# Design review: an antibody Fv against ribosomal protein bS6

The target was small ribosomal subunit protein bS6 from Legionella pneumophila.

Target sequence: MRHYEIMFLVHPDQSEQVPGMVERYEGIITKHNGKIHRKEDLGRRQLAYSINKVHKAHYILMNVECNLDALNEIKNAFKFNDAILRHLITVQKQAITTESVLMKKEKETKVA

Starting heavy chain (HC) and light chain (LC), each numbered sequentially: VH: QVQLVQSGAEVKKPGASVKVSCKASGYTSSAYTDEWVRQAPRQGLEWMGEISTFDPGPRLNQKFKDRVTMTRDTSTSTVYMELSSLRSEDTAVYYCARLIITEGQYYWGQGTLVTVSS VL: DIVMTQTPLSLSVTPGQPASISCRSSQSLVDDDGDNFLYWYLHKPGQPPQLLIYEATNRYSGVPDRFSGSGSGTDFTLKISRVEAEDVGVYYCMQKWEDPHTFGGGTKVEIK

Predicted structure:
């Protein structure tokens, strides 16, 4: 079991399908006895750069602890989901459970 | 705290190359985008290009296409901008900026003065 | 390339008075959701540029509420309700609709 940080960018036209995608990817993690330490829906945001003439994406952040079988299954699911514009998976030294700065700011904005 | 530190000022002759580094310190996510902007004396800001951890290579302002290169070393959280075939109009302060996506915040380097003179 | 045209070239403002800066783009910067890919920066002497307004109307983190952005499509305005001494510098609009990202020519704001 290793710790991973996963960020994936969903085509904005598929934002309504994001909850189902997240549930499916969570299911892959739990099926392989992994753990989800952080899950954040960062919403639709402008891209730092255009991807295939798309200027926005729906950003999802996950920090997971899983084996290689789970990770490979997730990579395969990303590969065959045309709604995934980009993803980034990186190894982490430890679990990350604290809210990202970006999610904390969004909650502060909604309260105000 | 996240801080971007750029390499020091450089004086170059026309036709030479310069490579400016920009290194982040402090905690950073692996999801970030770096961009480079320059300002010549008494001129406005000019975008040179950007490089993202989501993509294998940079996107460059076509004005500079064959003269500018951007690379990164993720193990040291460092990005590099190299400008070749320097001309006097390339005299400028060069800034790097990093958007750390999980923070939604930009961090700026202090700037690097590159002077091109004969 | 998208040309960004700022007016005026410079402003000299009595402290406490409002200031208004105009930016016009050669192409529309608004997407189908009504979001504009237009940004306002302040460049103070001896400092790196700092983001003030993103997506035409949203204040960046830590930016005082005396700064406001408005406009859509091709016409944008930055307003400072009460100019303070710390607001001195050169203001730039910038588009991220397409590559290359381009800045306006700048508006220098000074205190009388």
């Amino acid at each position: 079991m290793r710790h991973y940080e996963i960020m994936f960018l969903v085509h904005p036209d598929q934002s309504e399908q994001v909850p189902g995608m997240v549930e499916r990817y969570e299911g892959i993690i739990t099926k392989h006895n992994g753990k989800i330490h952080r899950k954040e829906d960062l919403g639709r945001r402008q891209l730092a750069y255009s991807i295939n003439k798309v200027h926005k994406a729906h950003y999802i952040l996950m920090n997971v602890e899983c084996n290689l079988d789970a990770l490979n299954e997730i990579k395969n699911a990303f590969k065959f989901n045309d709604a995934i514009l980009r993803h980034l998976i990186t190894v982490q030294k430890q679990a990350i459970t604290t809210e990202s700065v970006l999610m904390k700011k969004e909650k502060e904005t909604k309260v105000a | 705290q996240v801080q971007l530190v750029q390499s020091g000022a450089e004086v170059k002759k026309p036709g030479a190359s310069v490579k400016v580094s920009c290194k982040a310190s402090g905690y950073t996510s692996s999801a970030y985008t770096d961009e480079w902007v320059r300002q010549a004396p008494r001129q406005g800001l000019e975008w040179m290009g950007e490089i993202s951890t989501f993509d294998p290579g940079p996107r460059l302002n076509q004005k500079f296409k064959d003269r500018v290169t951007m690379t990164r070393d993720t193990s040291t959280s460092t990005v590099y901008m190299e400008l070749s075939s320097l001309r006097s109009e390339d005299t400028a302060v060069y800034y790097c900026a990093r958007l750390i996506i999980t923070e939604g915040q930009y961090y700026w380097g202090q700037g690097t003065l590159v002077t091109v003179s004969s | 390339d998208i040309v960004m045209t700022q007016t005026p070239l410079s402003l000299s403002v009595t402290p406490g008075q409002p200031a208004s800066i105009s930016c016009r783009s050669s192409q529309s910067l608004v997407d189908d959701d009504g979001d504009n890919f237009l940004y306002w920066y302040l460049h103070k002497p001896g400092q790196p540029p700092q983001l003030l307004i993103y997506e035409a109307t949203n204040r960046y983190s830590g930016v005082p509420d005396r700064f406001s952005g408005s406009g859509s499509g091709t016409d944008f305005t930055l307003k400072i309700s009460r100019v303070e001494a710390e607001d001195v510098g050169v203001y730039y609009c910038m588009q991220k609709w397409e590559d290359p990202h381009t800045f306006g020519g700048g508006t220098k704001v000074e205190i009388k």

Every structure and effect described here was computed by a predictive model, not measured.

## CDR-L1 and CDR-H1

For the first design, LC F37Y, the predicted binding affinity held steady. The phenylalanine in CDR-L1 had rested against target Q46, H55 and K56. Tyrosine kept the Q46 and H55 contacts and added a hydrogen bond to the H55 backbone, but lost the packing against K56. The gain and the loss may have cancelled, and the substitution was not kept.

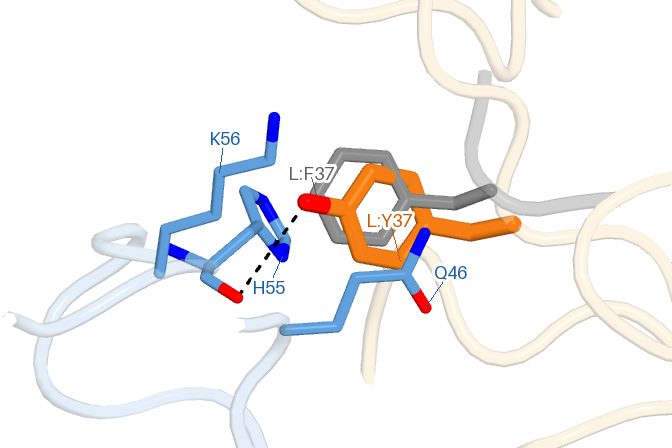
LC F37Y, with the old side chain in gray, the new one in orange and target Q46, H55 and K56 in blue. Dashes in these pictures mark polar contacts in a single prediction; the description keeps to bonds found in a majority of the models.

With HC T33E, modelled binding was essentially unaffected. Threonine in CDR-H1 had packed against target A48, whereas glutamate only grazed it. An alanine offers a carboxylate no charged partner, which may be why nothing was gained. Threonine stayed.

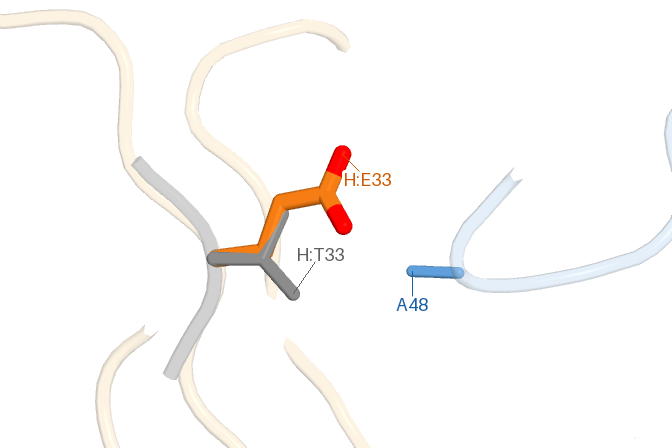
HC T33E beside target A48.

## CDR-H3 and the target helix

Bearing the HC T102R substitution, the binder was predicted to bind the target far less strongly. Threonine had lain against target L61 while its backbone hydrogen-bonded to the backbones of target V101 and L102, both in a helix. The arginine design could not be placed reliably, so its contacts were unknown. Main-chain pairing needs a close approach, and a long, charged side chain plausibly did not fit. It was discarded.

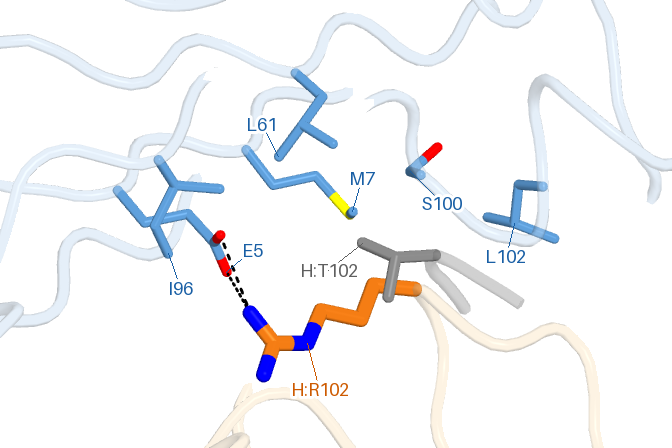
HC T102R among target E5, M7, L61, I96, S100 and L102.

When HC E103N was made, the binder was expected to bind the target worse. Glutamate had packed against target V101, and the model gave no dependable arrangement for the asparagine design. One possible reading was that a shorter polar side chain offered the valine less nonpolar surface. The starting sequence remained the best design so far.

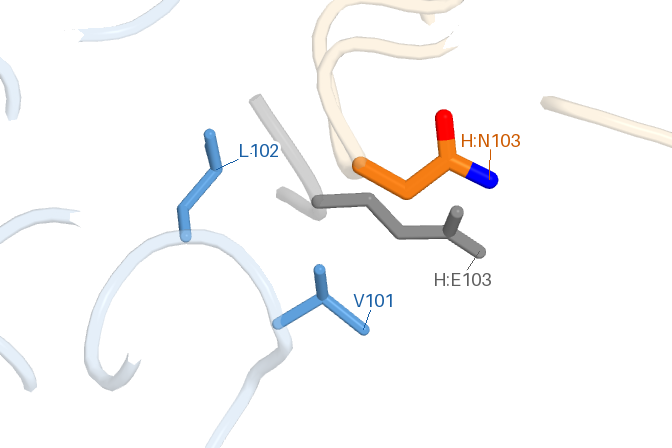
HC E103N with target V101 and L102.

## CDR-H2 and the contacts around target V101 and K105

According to the structural model, HC D55E increased binding to the target. Aspartate in CDR-H2 had packed against target Y49 and R86, with a hydrogen bond to the tyrosine and a salt bridge to the arginine. Glutamate made the same contacts, so these alone did not explain the gain. Its extra methylene may have let the carboxylate reach both partners with less strain. This became the best design so far.

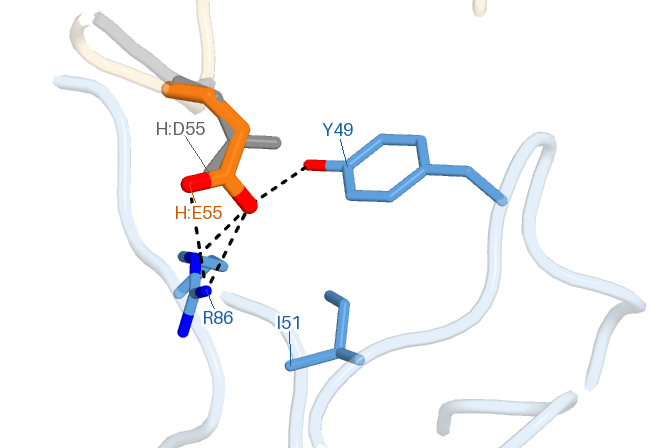
HC D55E with target Y49, I51 and R86.

For the LC S61D variant, computed affinity stayed about level. Serine in CDR-L2 had only brushed target K105, and aspartate formed a salt bridge with it. An ion pair exposed to water often yields little net energy, which could account for the result. The substitution was not carried forward.

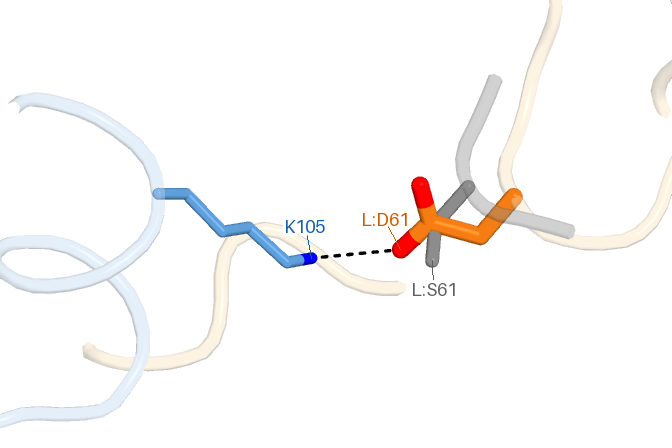
LC S61D beside target K105.

In the case of HC F54I, predicted binding suffered. This CDR-H2 phenylalanine had spread across M7, L9, R86, H87 and L88 on the target's strands, whereas isoleucine reached only L9 and L88. The backbone hydrogen bond from LC N36 to target Q46 also disappeared. Hydrophobicity alone seemed insufficient for a patch that a broad, flat ring could cover, and phenylalanine was retained.

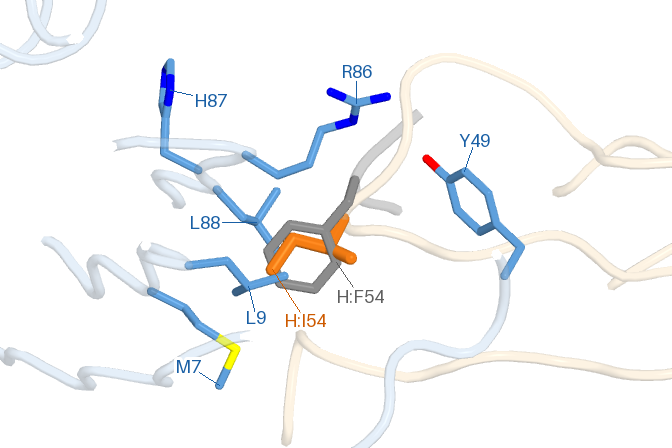
HC F54I with target M7, L9, Y49, R86, H87 and L88.

Carrying HC E103Y, the binder was modelled as binding the target more strongly. In the best design so far, this CDR-H3 glutamate had packed against target V101 and made a backbone hydrogen bond to target K105. Tyrosine kept only the V101 contact, so no new partner explained the improvement. Its ring may have covered the valine better, consistent with the poorer result for the smaller asparagine. The substitution was kept alongside HC D55E.

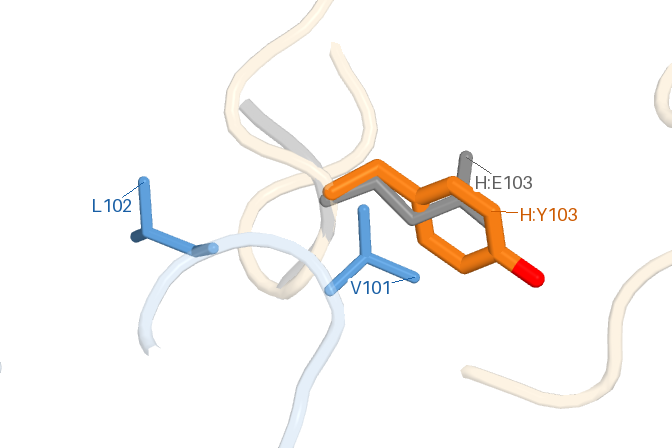
HC E103Y with target V101 and L102.

Once HC Q105E was made, the binder was expected to bind about equally well. The CDR-H3 glutamine had made only glancing contact with target K105, while glutamate packed against it and formed a salt bridge. HC Y103 gained a backbone hydrogen bond to the same lysine, but LC N36 lost its bond to target Q46. Pairing an acid with this lysine again brought no clear benefit, and glutamine stayed.

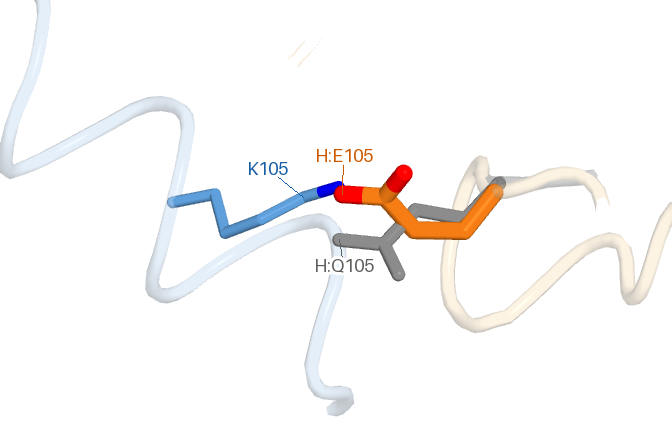
HC Q105E beside target K105.

## CDR-L2 and the surface around target Q46 and Y49

In the model, LC T57S left binding to the target largely unaffected. Neither threonine nor serine held a consistent target contact from this CDR-L2 position, so the missing methyl group probably mattered little. Nearby LC E55 gained a hydrogen bond to target Q46, but the design was not adopted.

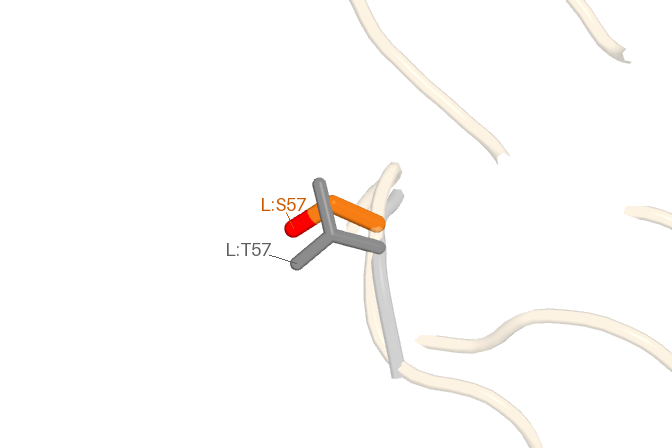
LC T57S, with no target residue near enough to be drawn.

For HC T33E, now made on the HC D55E+E103Y background, predicted affinity again held steady. This time both threonine and glutamate packed against target A48. Elsewhere, HC S29 gained a backbone hydrogen bond to target Q92 and HC T53 met target L88, while HC S30 lost its packing against target T90. These shifts appeared to bring no net advantage, and threonine remained.

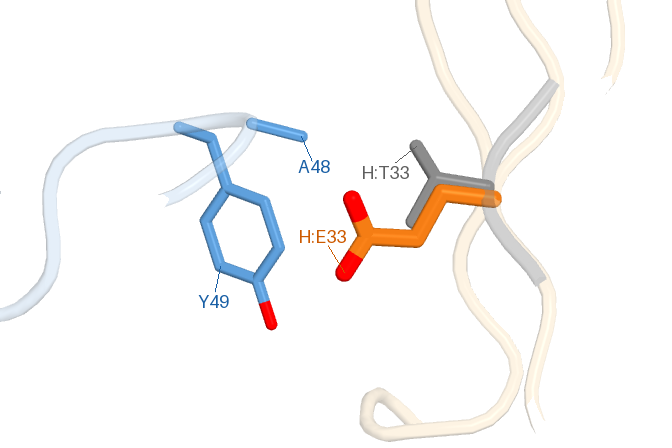
HC T33E with target A48 and Y49.

With HC R59M, computed binding improved. Both arginine and methionine lay against target Y49 from CDR-H2, and with methionine present HC S52 gained a hydrogen bond to that tyrosine. A flexible, uncharged side chain may have suited the ring better and let it settle against the serine. HC D55E+R59M+E103Y became the best design so far.

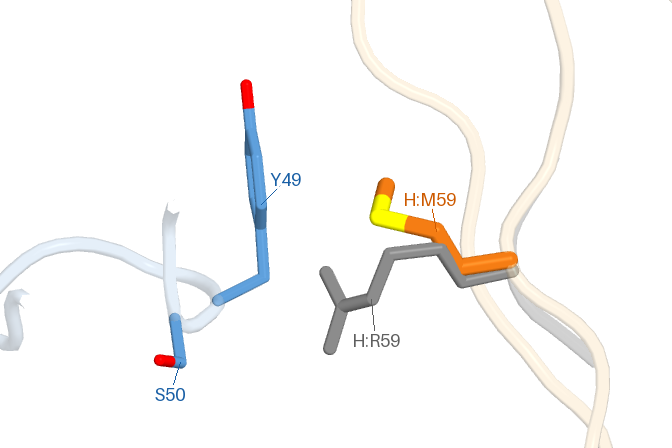
HC R59M with target Y49 and S50.

Bearing the reversion HC E55D, the binder was predicted to bind less strongly. Aspartate preserved the packing, the hydrogen bond to target Y49 and the salt bridge to target R86, but HC S52 lost its hydrogen bond to Y49. The longer acid had now been favored on two backgrounds, supporting the inference that reach mattered. Glutamate was kept.

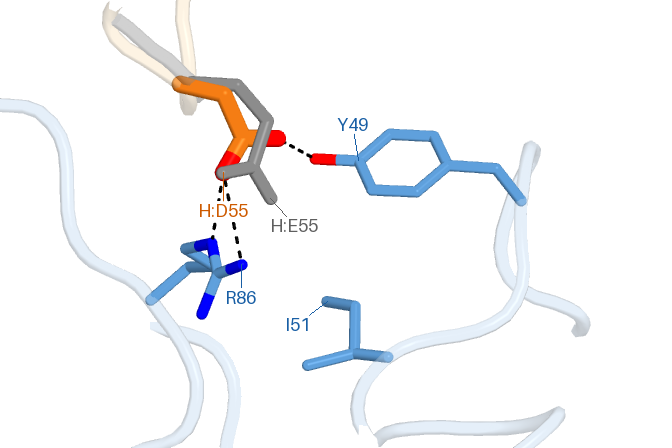
HC E55D with target Y49, I51 and R86.

When LC F37Q was introduced, the binder was expected to bind about as well as before. Phenylalanine had packed against target Q46 and H55; glutamine hydrogen-bonded to the former and still leaned on the latter. HC S30 gained a hydrogen bond to target E5, LC D31 a contact with target H55, and LC E55 a salt bridge to target K56. In exchange, LC D35 stopped packing against K56 and LC N36 lost its bond to Q46. As with tyrosine, the position seemed to tolerate a trade of contacts, and it was left unchanged.

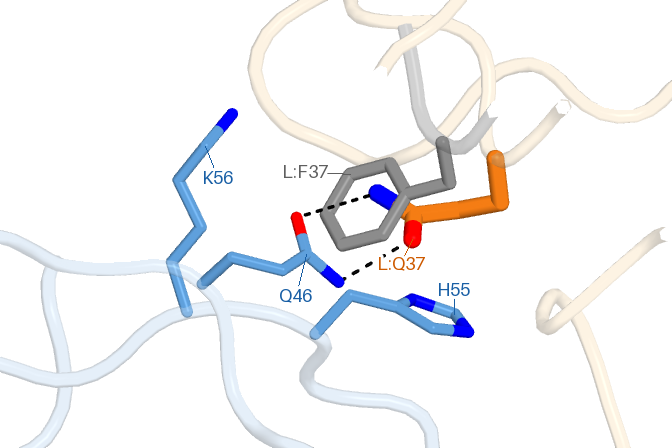
LC F37Q with target Q46, H55 and K56.

According to the prediction, LC K96Y left binding roughly where it was. Lysine in CDR-L3 had scarcely reached target A48, whereas tyrosine packed against target Q46 and hydrogen-bonded to it. However, target Y49 lost both its hydrogen bond with HC S52 and its packing with HC M59. Those losses may have offset the local gain, and lysine stayed.

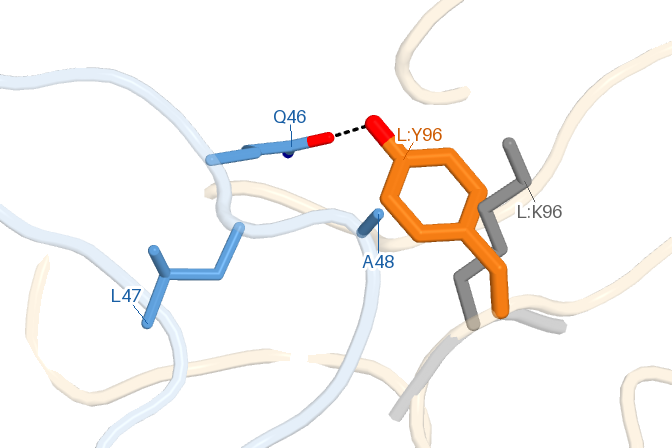
LC K96Y with target Q46, L47 and A48.

For the HC E55V variant, predicted affinity declined sharply. Valine still touched target Y49 and R86 but could form neither glutamate's hydrogen bond nor its salt bridge, and the bond from HC S52 to Y49 went too. New packing of HC Q105 against target K105 and LC F37 against target K56 did not compensate. The milder loss with aspartate suggested that the carboxylate mattered most, with length a refinement. Valine was rejected.

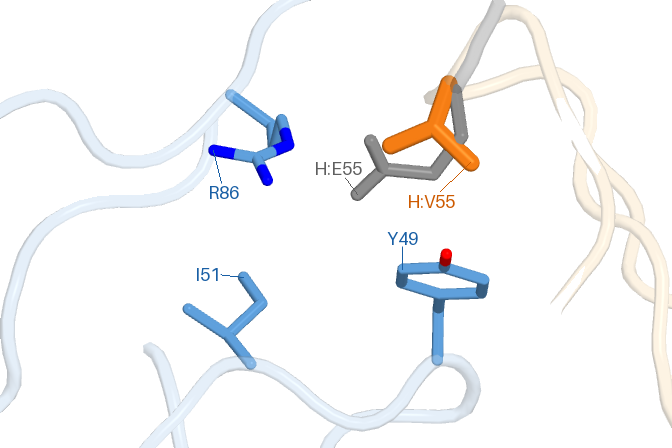
HC E55V with target Y49, I51 and R86.

## The whole interface

The best design overall was HC D55E+R59M+E103Y, with the LC unchanged. It was predicted to bind far better than the starting design, and its interface was modelled with confidence.

Final sequences: VH: QVQLVQSGAEVKKPGASVKVSCKASGYTSSAYTDEWVRQAPRQGLEWMGEISTFEPGPMLNQKFKDRVTMTRDTSTSTVYMELSSLRSEDTAVYYCARLIITYGQYYWGQGTLVTVSS VL: DIVMTQTPLSLSVTPGQPASISCRSSQSLVDDDGDNFLYWYLHKPGQPPQLLIYEATNRYSGVPDRFSGSGSGTDFTLKISRVEAEDVGVYYCMQKWEDPHTFGGGTKVEIK

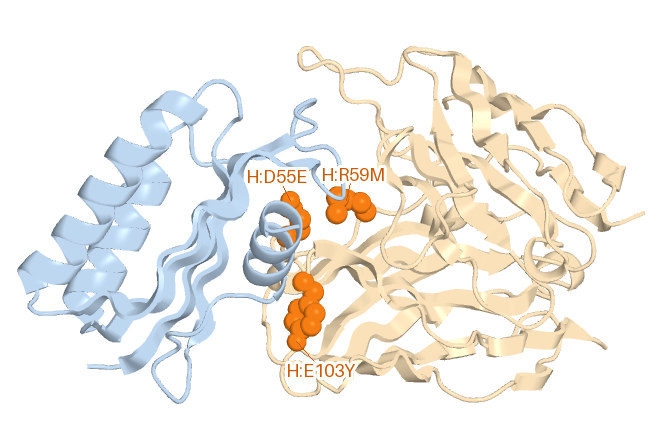
The final complex, with the target in pale blue, the binder in pale orange and the side chains that differ from the start as orange spheres.

The predictions favored a CDR-H2 fitted closely to target Y49 and the neighboring strands. That meant an aromatic ring at HC 54 over target M7, L9 and R86 to L88, and an acid at HC 55, preferably glutamate, linking target Y49 and R86. Methionine was preferred to arginine at HC 59, with HC S52 hydrogen-bonding to the same tyrosine. In CDR-H3, they favored compact threonine at HC 102, where the backbone paired with target V101 and L102, and tyrosine at HC 103 against V101.

The modelled interface also included LC D31, D33 and D35 around target K56, with D33 reaching target R44, as well as LC W97 against target H55 and HC I101 against target M7 and Y59. These positions were never varied, so their importance was untested.

The changes to avoid, by these predictions, were arginine at HC 102, asparagine at HC 103, isoleucine in place of the HC 54 ring, and shortening or especially removing the HC 55 acid. Extra salt bridges to target K105 and extra hydrogen bonds to target Q46 or H55 left predicted binding about the same. The predicted gains all came from refining contacts that the HC already made.